# Nanobody mutations at the surface of IscX

The target was IscX, a small Fe-S assembly protein from Rickettsiales, and the binder was a nanobody (VHH). All structures and binding outcomes described here came from computation, and none was measured.

Target sequence: MHWSDIEDIASKLEESYAEEEIPEYNLPYLQEMVLSLAGFDDHEVEVSDITLKQTLECWIDIRNGIN

Starting nanobody: QVQLVESGGGLVQAGDSLRLSCAASGRTSDILTVAWFRQAPGKEREFVAAIREHGGKTYYADSVRGRFTISKDNAKNTVNLRMNSLKSEDTAIYYCAAMVEVSLRGPSDENGYDYWGQGTQVTVSS

Folding the sequences together gives this model.
């Protein structure tokens, strides 16, 4: 997975962290969660804030059943 | 910041179609979601439709599903609301809103939106 695979990353986040609160106001913490995912392949790429916010938005939609 | 300007409101007859536009300016690259809300006289503001910037997913209130279409024109930085089969109950001031900060509230909750336009009047006569 790469940073552009927002939907796949969000699905993996929900799979891996289903019991945890989504860190809506802590983009660095979200980034660390993504970097820790199995199958993530973009560790050396500097991610933008907008990409992290879009990832959060997608994760929130998945958790709330709004797909 | 972000500025939003609605246009396309007017007086129409029941059964007519109308197209609203929301023009965004400023830091438009920060926008996560754009939505339309409406407020009829004596009623609370209600959700109409929303579109996500990423992936283009759309959301509709049950009262407008199948009649209204929200779409994005990236070349013009506009979000449009095409309203078909208009009814007198659609009479309201229509507001464009933009979400730039992530919100757990979901796309239909007005409290998740950070920037608002001034509104455009839509009046549907019988």

Residues are numbered sequentially along each chain, without an antibody numbering scheme. The site centered on a helical stretch of the target from I50 to N64, mixing charged K53, E57 and D61 with hydrophobic L56 and I60. Around it lay the target's helical I6 and E7, its I22–Y25 loop, and its terminal I66 and N67.

In the starting nanobody, CDR1 met target K53 and E57, CDR2 reached from I6 and E7 across E57 and D61 to the terminus, and CDR3 spanned K53, L56, I60 and the loop. Every mutation below was made in the nanobody. Each mutant was built on and compared with the template, the top-ranked design at that point.

## CDR3 over target L56 and I60

V102D was predicted to be severely damaging. The valine had rested against target L56 and K53, whereas the mutant could not be placed reliably on the target. Aspartate might seem a partner for that lysine, but putting a charge against leucine probably cost more than it offered.

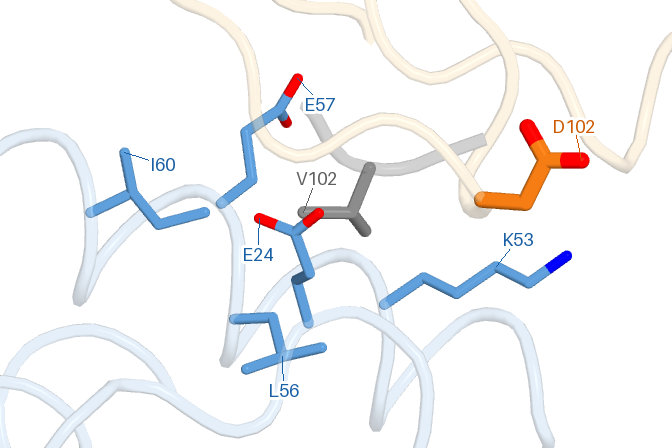
V102D overlaid on the template's pose near target K53, L56 and E57, with the old side chain gray, the new one orange and target residues blue. Only one of the repeated predictions is pictured each time, with dashes for its possible hydrogen bonds; a bond that most other predictions lack is treated as absent in the text.

L104F ranked higher and became the template. Leucine had touched target I22, E24 and I60, and phenylalanine kept E24 and I60 while giving up I22. Elsewhere, nanobody L32 gained contact with target Q54, V102 with E57, and P107 with I66. The larger ring may have helped by settling the whole binder against the site.

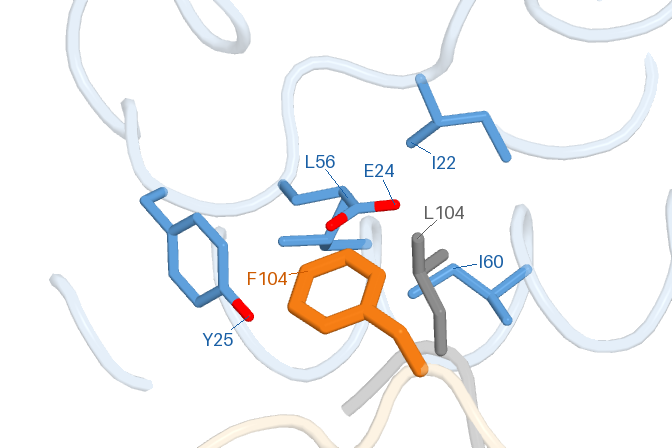
L104F with target I22, E24, Y25, L56 and I60.

## CDR1 and CDR3 beside target K53 and E57

S29I with L32Y ranked far lower. Nanobody S29 had only grazed target I50, while L32 had nestled against I50, K53 and Q54. No dependable arrangement emerged for the mutant. Crowding by tyrosine was plausible, but the two mutations were not separated.

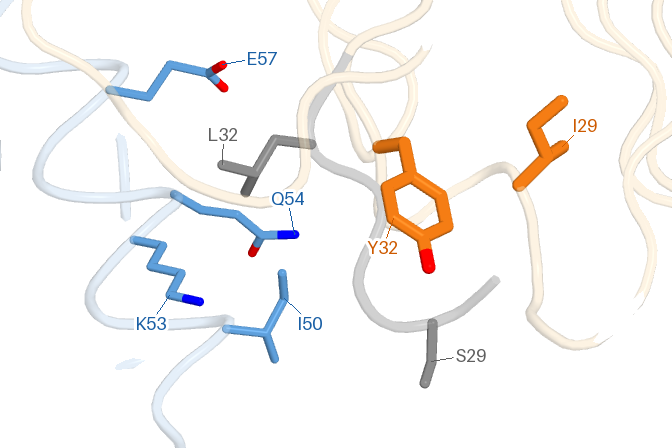
S29I and L32Y overlaid on the template's pose near target I50, K53 and Q54.

With T33Q, predicted affinity fell sharply. Threonine had hydrogen-bonded to target E57, and without it the binding geometry became uncertain. Glutamine can also donate a hydrogen bond, so its extra length may have been the difficulty.

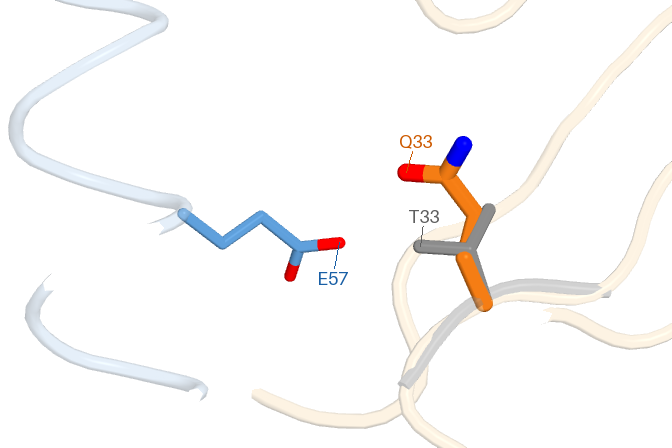
T33Q overlaid on the template's pose beside target E57.

V102I was computed to be highly unfavorable. Valine had fitted among target K53, L56 and E57, yet one added methylene left the complex without a trustworthy model. Since both a charged and a larger hydrophobic replacement had fared badly, this spot seemed to select for size as well as chemistry.

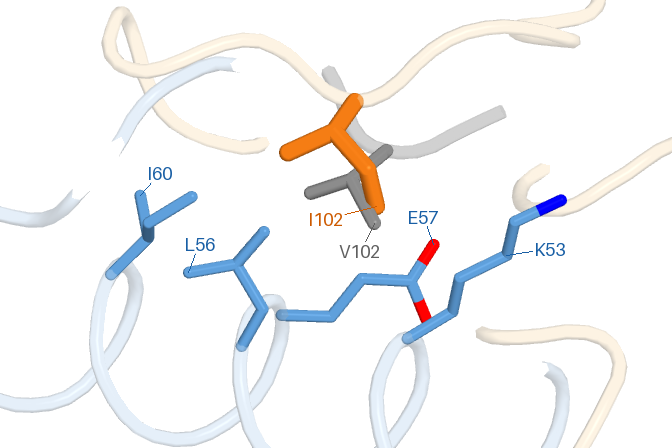
V102I among target K53, L56, E57 and I60.

T33H together with K57S was predicted to weaken binding greatly. The pair replaced the threonine bonded to target E57 and the lysine that lay against target N67 and hydrogen-bonded to its backbone. The mutant's placement was unresolved. The result fitted a need for a short side chain at nanobody position 33, though the serine could also have contributed.

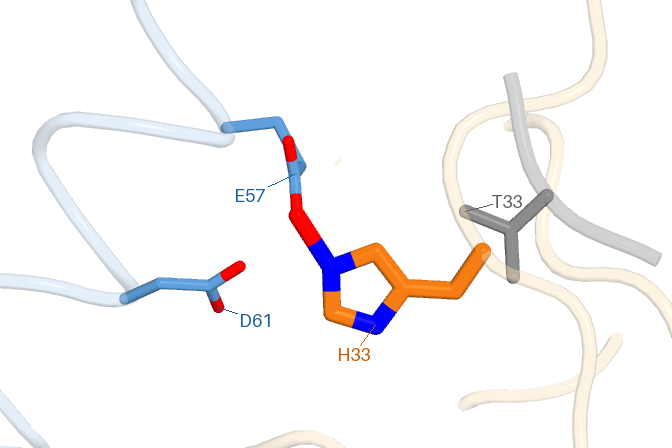
T33H near target E57 and D61.

The combination of V102I and F104R also ranked far below the template. It altered the valine beside target L56 and the ring against E24 and I60, and gave no reliable complex. Arginine could in principle pair with target E24, but it did not rescue V102I, and its own effect remained unknown.

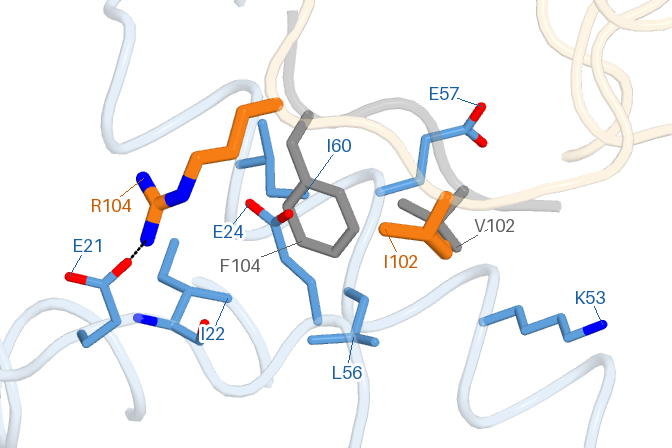
V102I and F104R with target E24, K53, L56 and I60.

E101L was predicted to be very damaging. The glutamate had formed a salt bridge with target K53, which leucine cannot do, and the mutant found no well-defined position on the target.

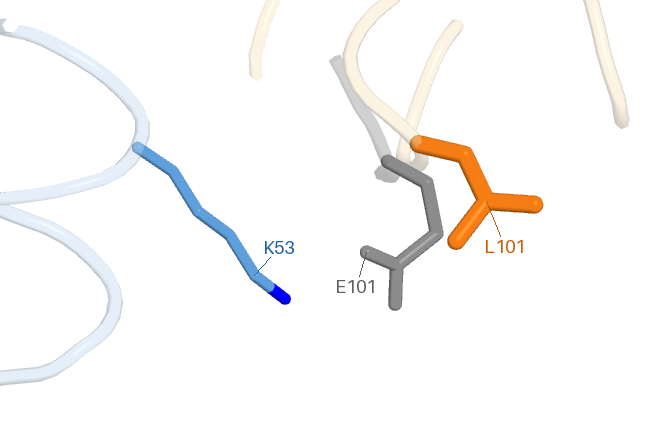
E101L beside target K53.

Predicted affinity likewise dropped steeply for E101P. It removed the same partner for target K53 and again left the docking uncertain. Proline might also have distorted CDR3, but the missing charge was the explanation it shared with leucine.

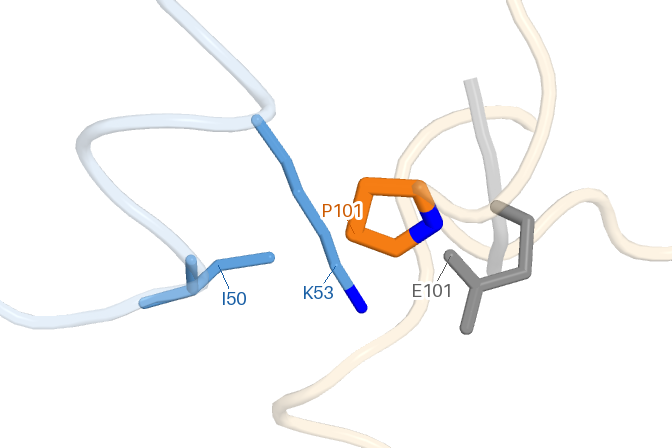
E101P overlaid on the template's pose near target I50 and K53.

## Charged contacts across the three loops

R52K with K57R ranked lower. Nanobody R52 had formed salt bridges with target E57 and D61, whereas lysine kept the D61 bridge and merely rested against E57. The new R57 still touched target N67 but lacked the backbone hydrogen bond. Nanobody L32 also lost target Q54, and V102 lost E57. Arginine's broad guanidinium group may have spanned the acids better from position 52, although either mutation could have mattered.

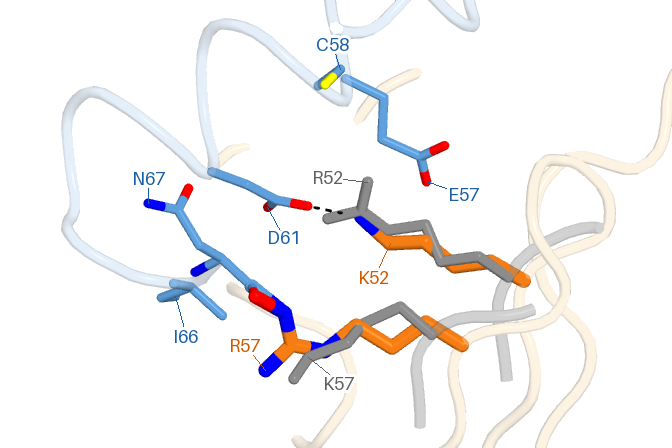
R52K and K57R with target E57, D61, I66 and N67.

E101K was computed to be strongly unfavorable. It put a positive charge where glutamate had paired with target K53, and no credible complex resulted. Hydrophobic, cyclic and basic replacements had now all ranked far lower, suggesting that the acid itself was needed.

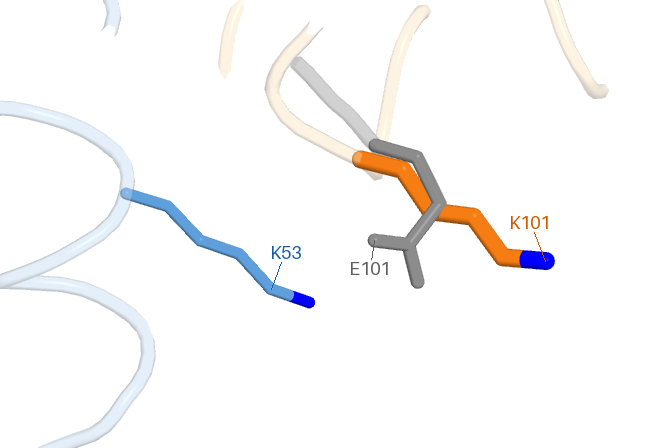
E101K overlaid on the template's pose beside target K53.

G55K with F104L was predicted to be tolerated, ranking about level with the template, which was retained. Glycine had hardly reached target E7, while lysine formed a salt bridge with it. Leucine kept target E24 and I60, recovered I22, and made backbone hydrogen bonds to E24 and N64. Nanobody L32 also reached target E57, and nanobody K57 bridged to D61. However, the contacts with target Q54, E57 and I66 that had arrived with L104F disappeared, so gains and losses may have cancelled.

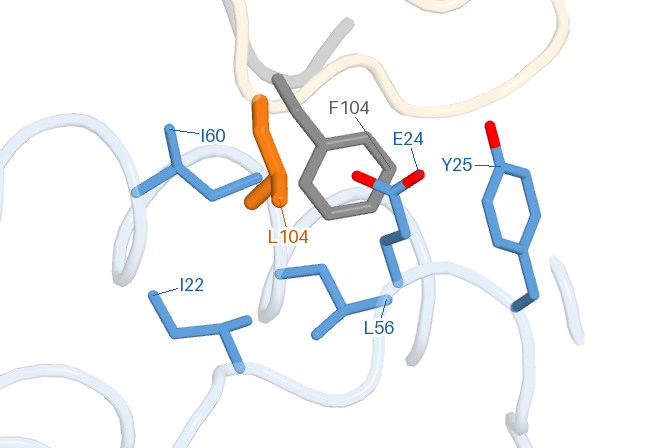
F104L with target I22, E24, Y25, L56 and I60.

L32R ranked much lower. Leucine had lain against target I50, K53 and Q54, and the arginine mutant had no convincing placement. Repulsion from K53 was possible, while excess bulk would also fit the earlier tyrosine-containing mutant.

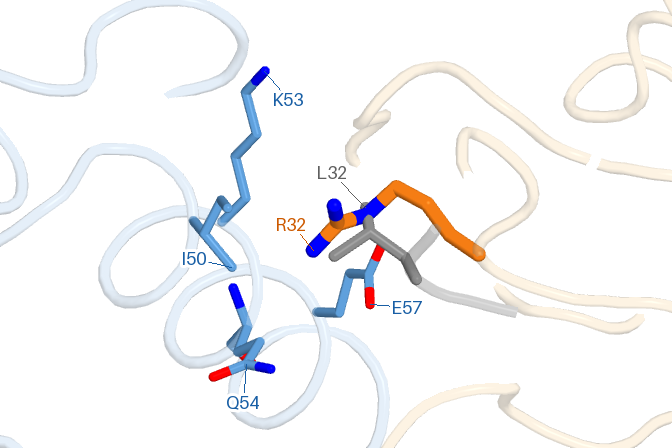
L32R near target I50, K53, Q54 and E57.

## CDR2 and its surroundings

G55N with D109Y was predicted to be advantageous, and both were carried forward. Asparagine hydrogen-bonded to target E7, which glycine had only brushed. Nanobody H54 lost its own bond to E7 and gained contact with target C58, while Y59 lost its bond to D61. CDR3 position 109 made no consistent target contact as either residue. The asparagine offered the more visible explanation, but an indirect effect of the tyrosine could not be excluded.

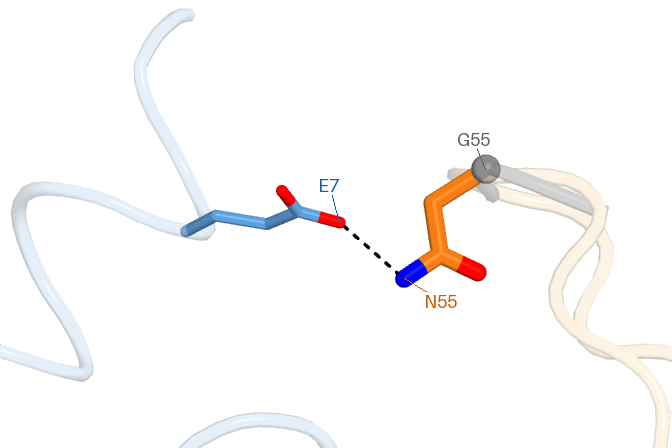
G55N beside target E7.

R52K paired with V100I was predicted to weaken binding substantially. Lysine again kept the salt bridge to target D61 and lost the one to E57, and nanobody H54 parted from target C58. Position 100 only skimmed target K53 with either side chain. The recurring loss pointed toward R52K, although the contacts did not explain why this fall was larger.

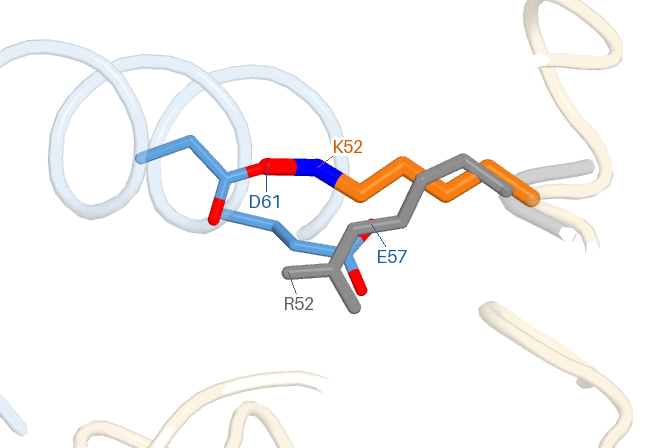
R52K with target E57 and D61.

Predicted affinity rose with H54L and K57R, and this mutant became the template. Leucine touched target I6, Q54 and C58, as histidine had. Arginine preserved lysine's contact with target N67, this time including the backbone hydrogen bond. The unchanged contacts did not account for the gain. Leucine may have suited the largely nonpolar patch better, but neither mutation was tested alone.

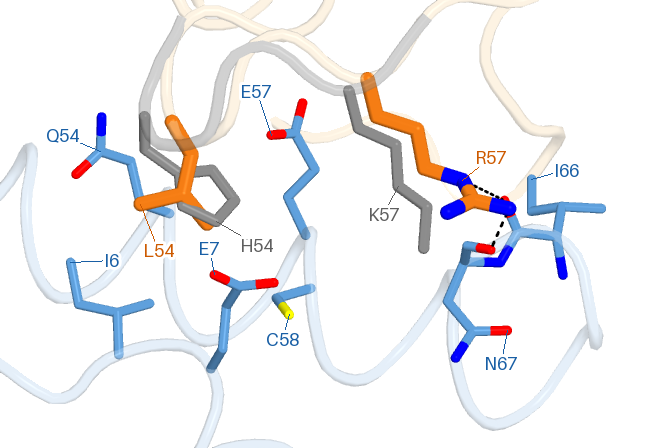
H54L and K57R with target I6, Q54, C58 and N67.

R57Y ranked far lower. Tyrosine still touched target N67, but exchanged the bond to its backbone for one to target E7. Nanobody Y59 also lost a hydrogen bond to the backbone of target I66. The new bond apparently could not compensate for a looser hold on the target's terminus.

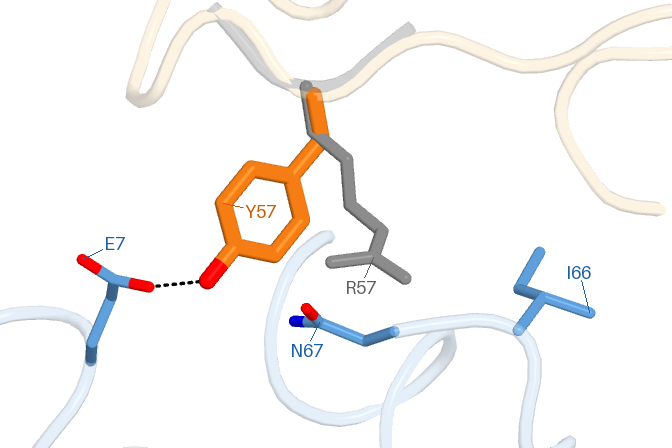
R57Y with target E7, I66 and N67.

## The whole interface

The best design carried H54L, G55N, K57R, L104F and D109Y. It ranked far above the starting nanobody, and its interface was predicted with confidence.

Final nanobody: QVQLVESGGGLVQAGDSLRLSCAASGRTSDILTVAWFRQAPGKEREFVAAIRELNGRTYYADSVRGRFTISKDNAKNTVNLRMNSLKSEDTAIYYCAAMVEVSFRGPSYENGYDYWGQGTQVTVSS

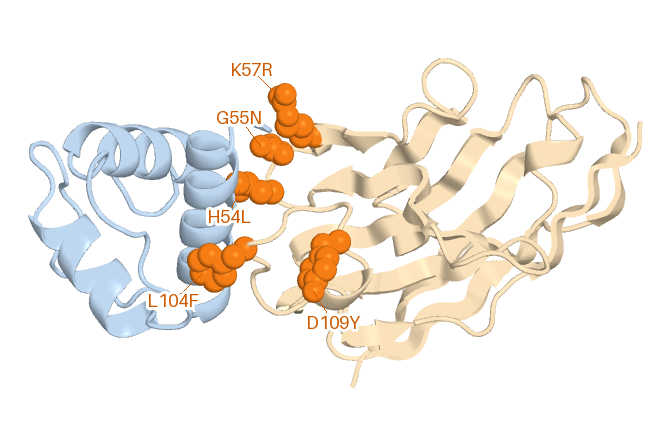
The final complex, with the target pale blue, the nanobody pale orange and side chains differing from the start shown as orange spheres.

The predictions favored matched polar partners along the target's helix: nanobody E101 for K53, a short hydrogen-bond donor such as T33 for E57, and R52 to span E57 and D61. They also favored closely fitted hydrophobic side chains, with nanobody L32 against target I50, K53 and Q54, V102 beside L56, and F104 over E24, Y25, L56 and I60.

At the edges, where the evidence came mostly from paired mutations, they favored nanobody L54 against target I6 and C58, N55 bonding to E7, and a long basic residue at 57 reaching the N67 backbone, with Y59 and P107 on target I66. They argued against removing the acid at nanobody position 101, enlarging 32, 33 or 102, placing a charge at 102, using tyrosine at 57 and, less directly, substituting lysine at 52.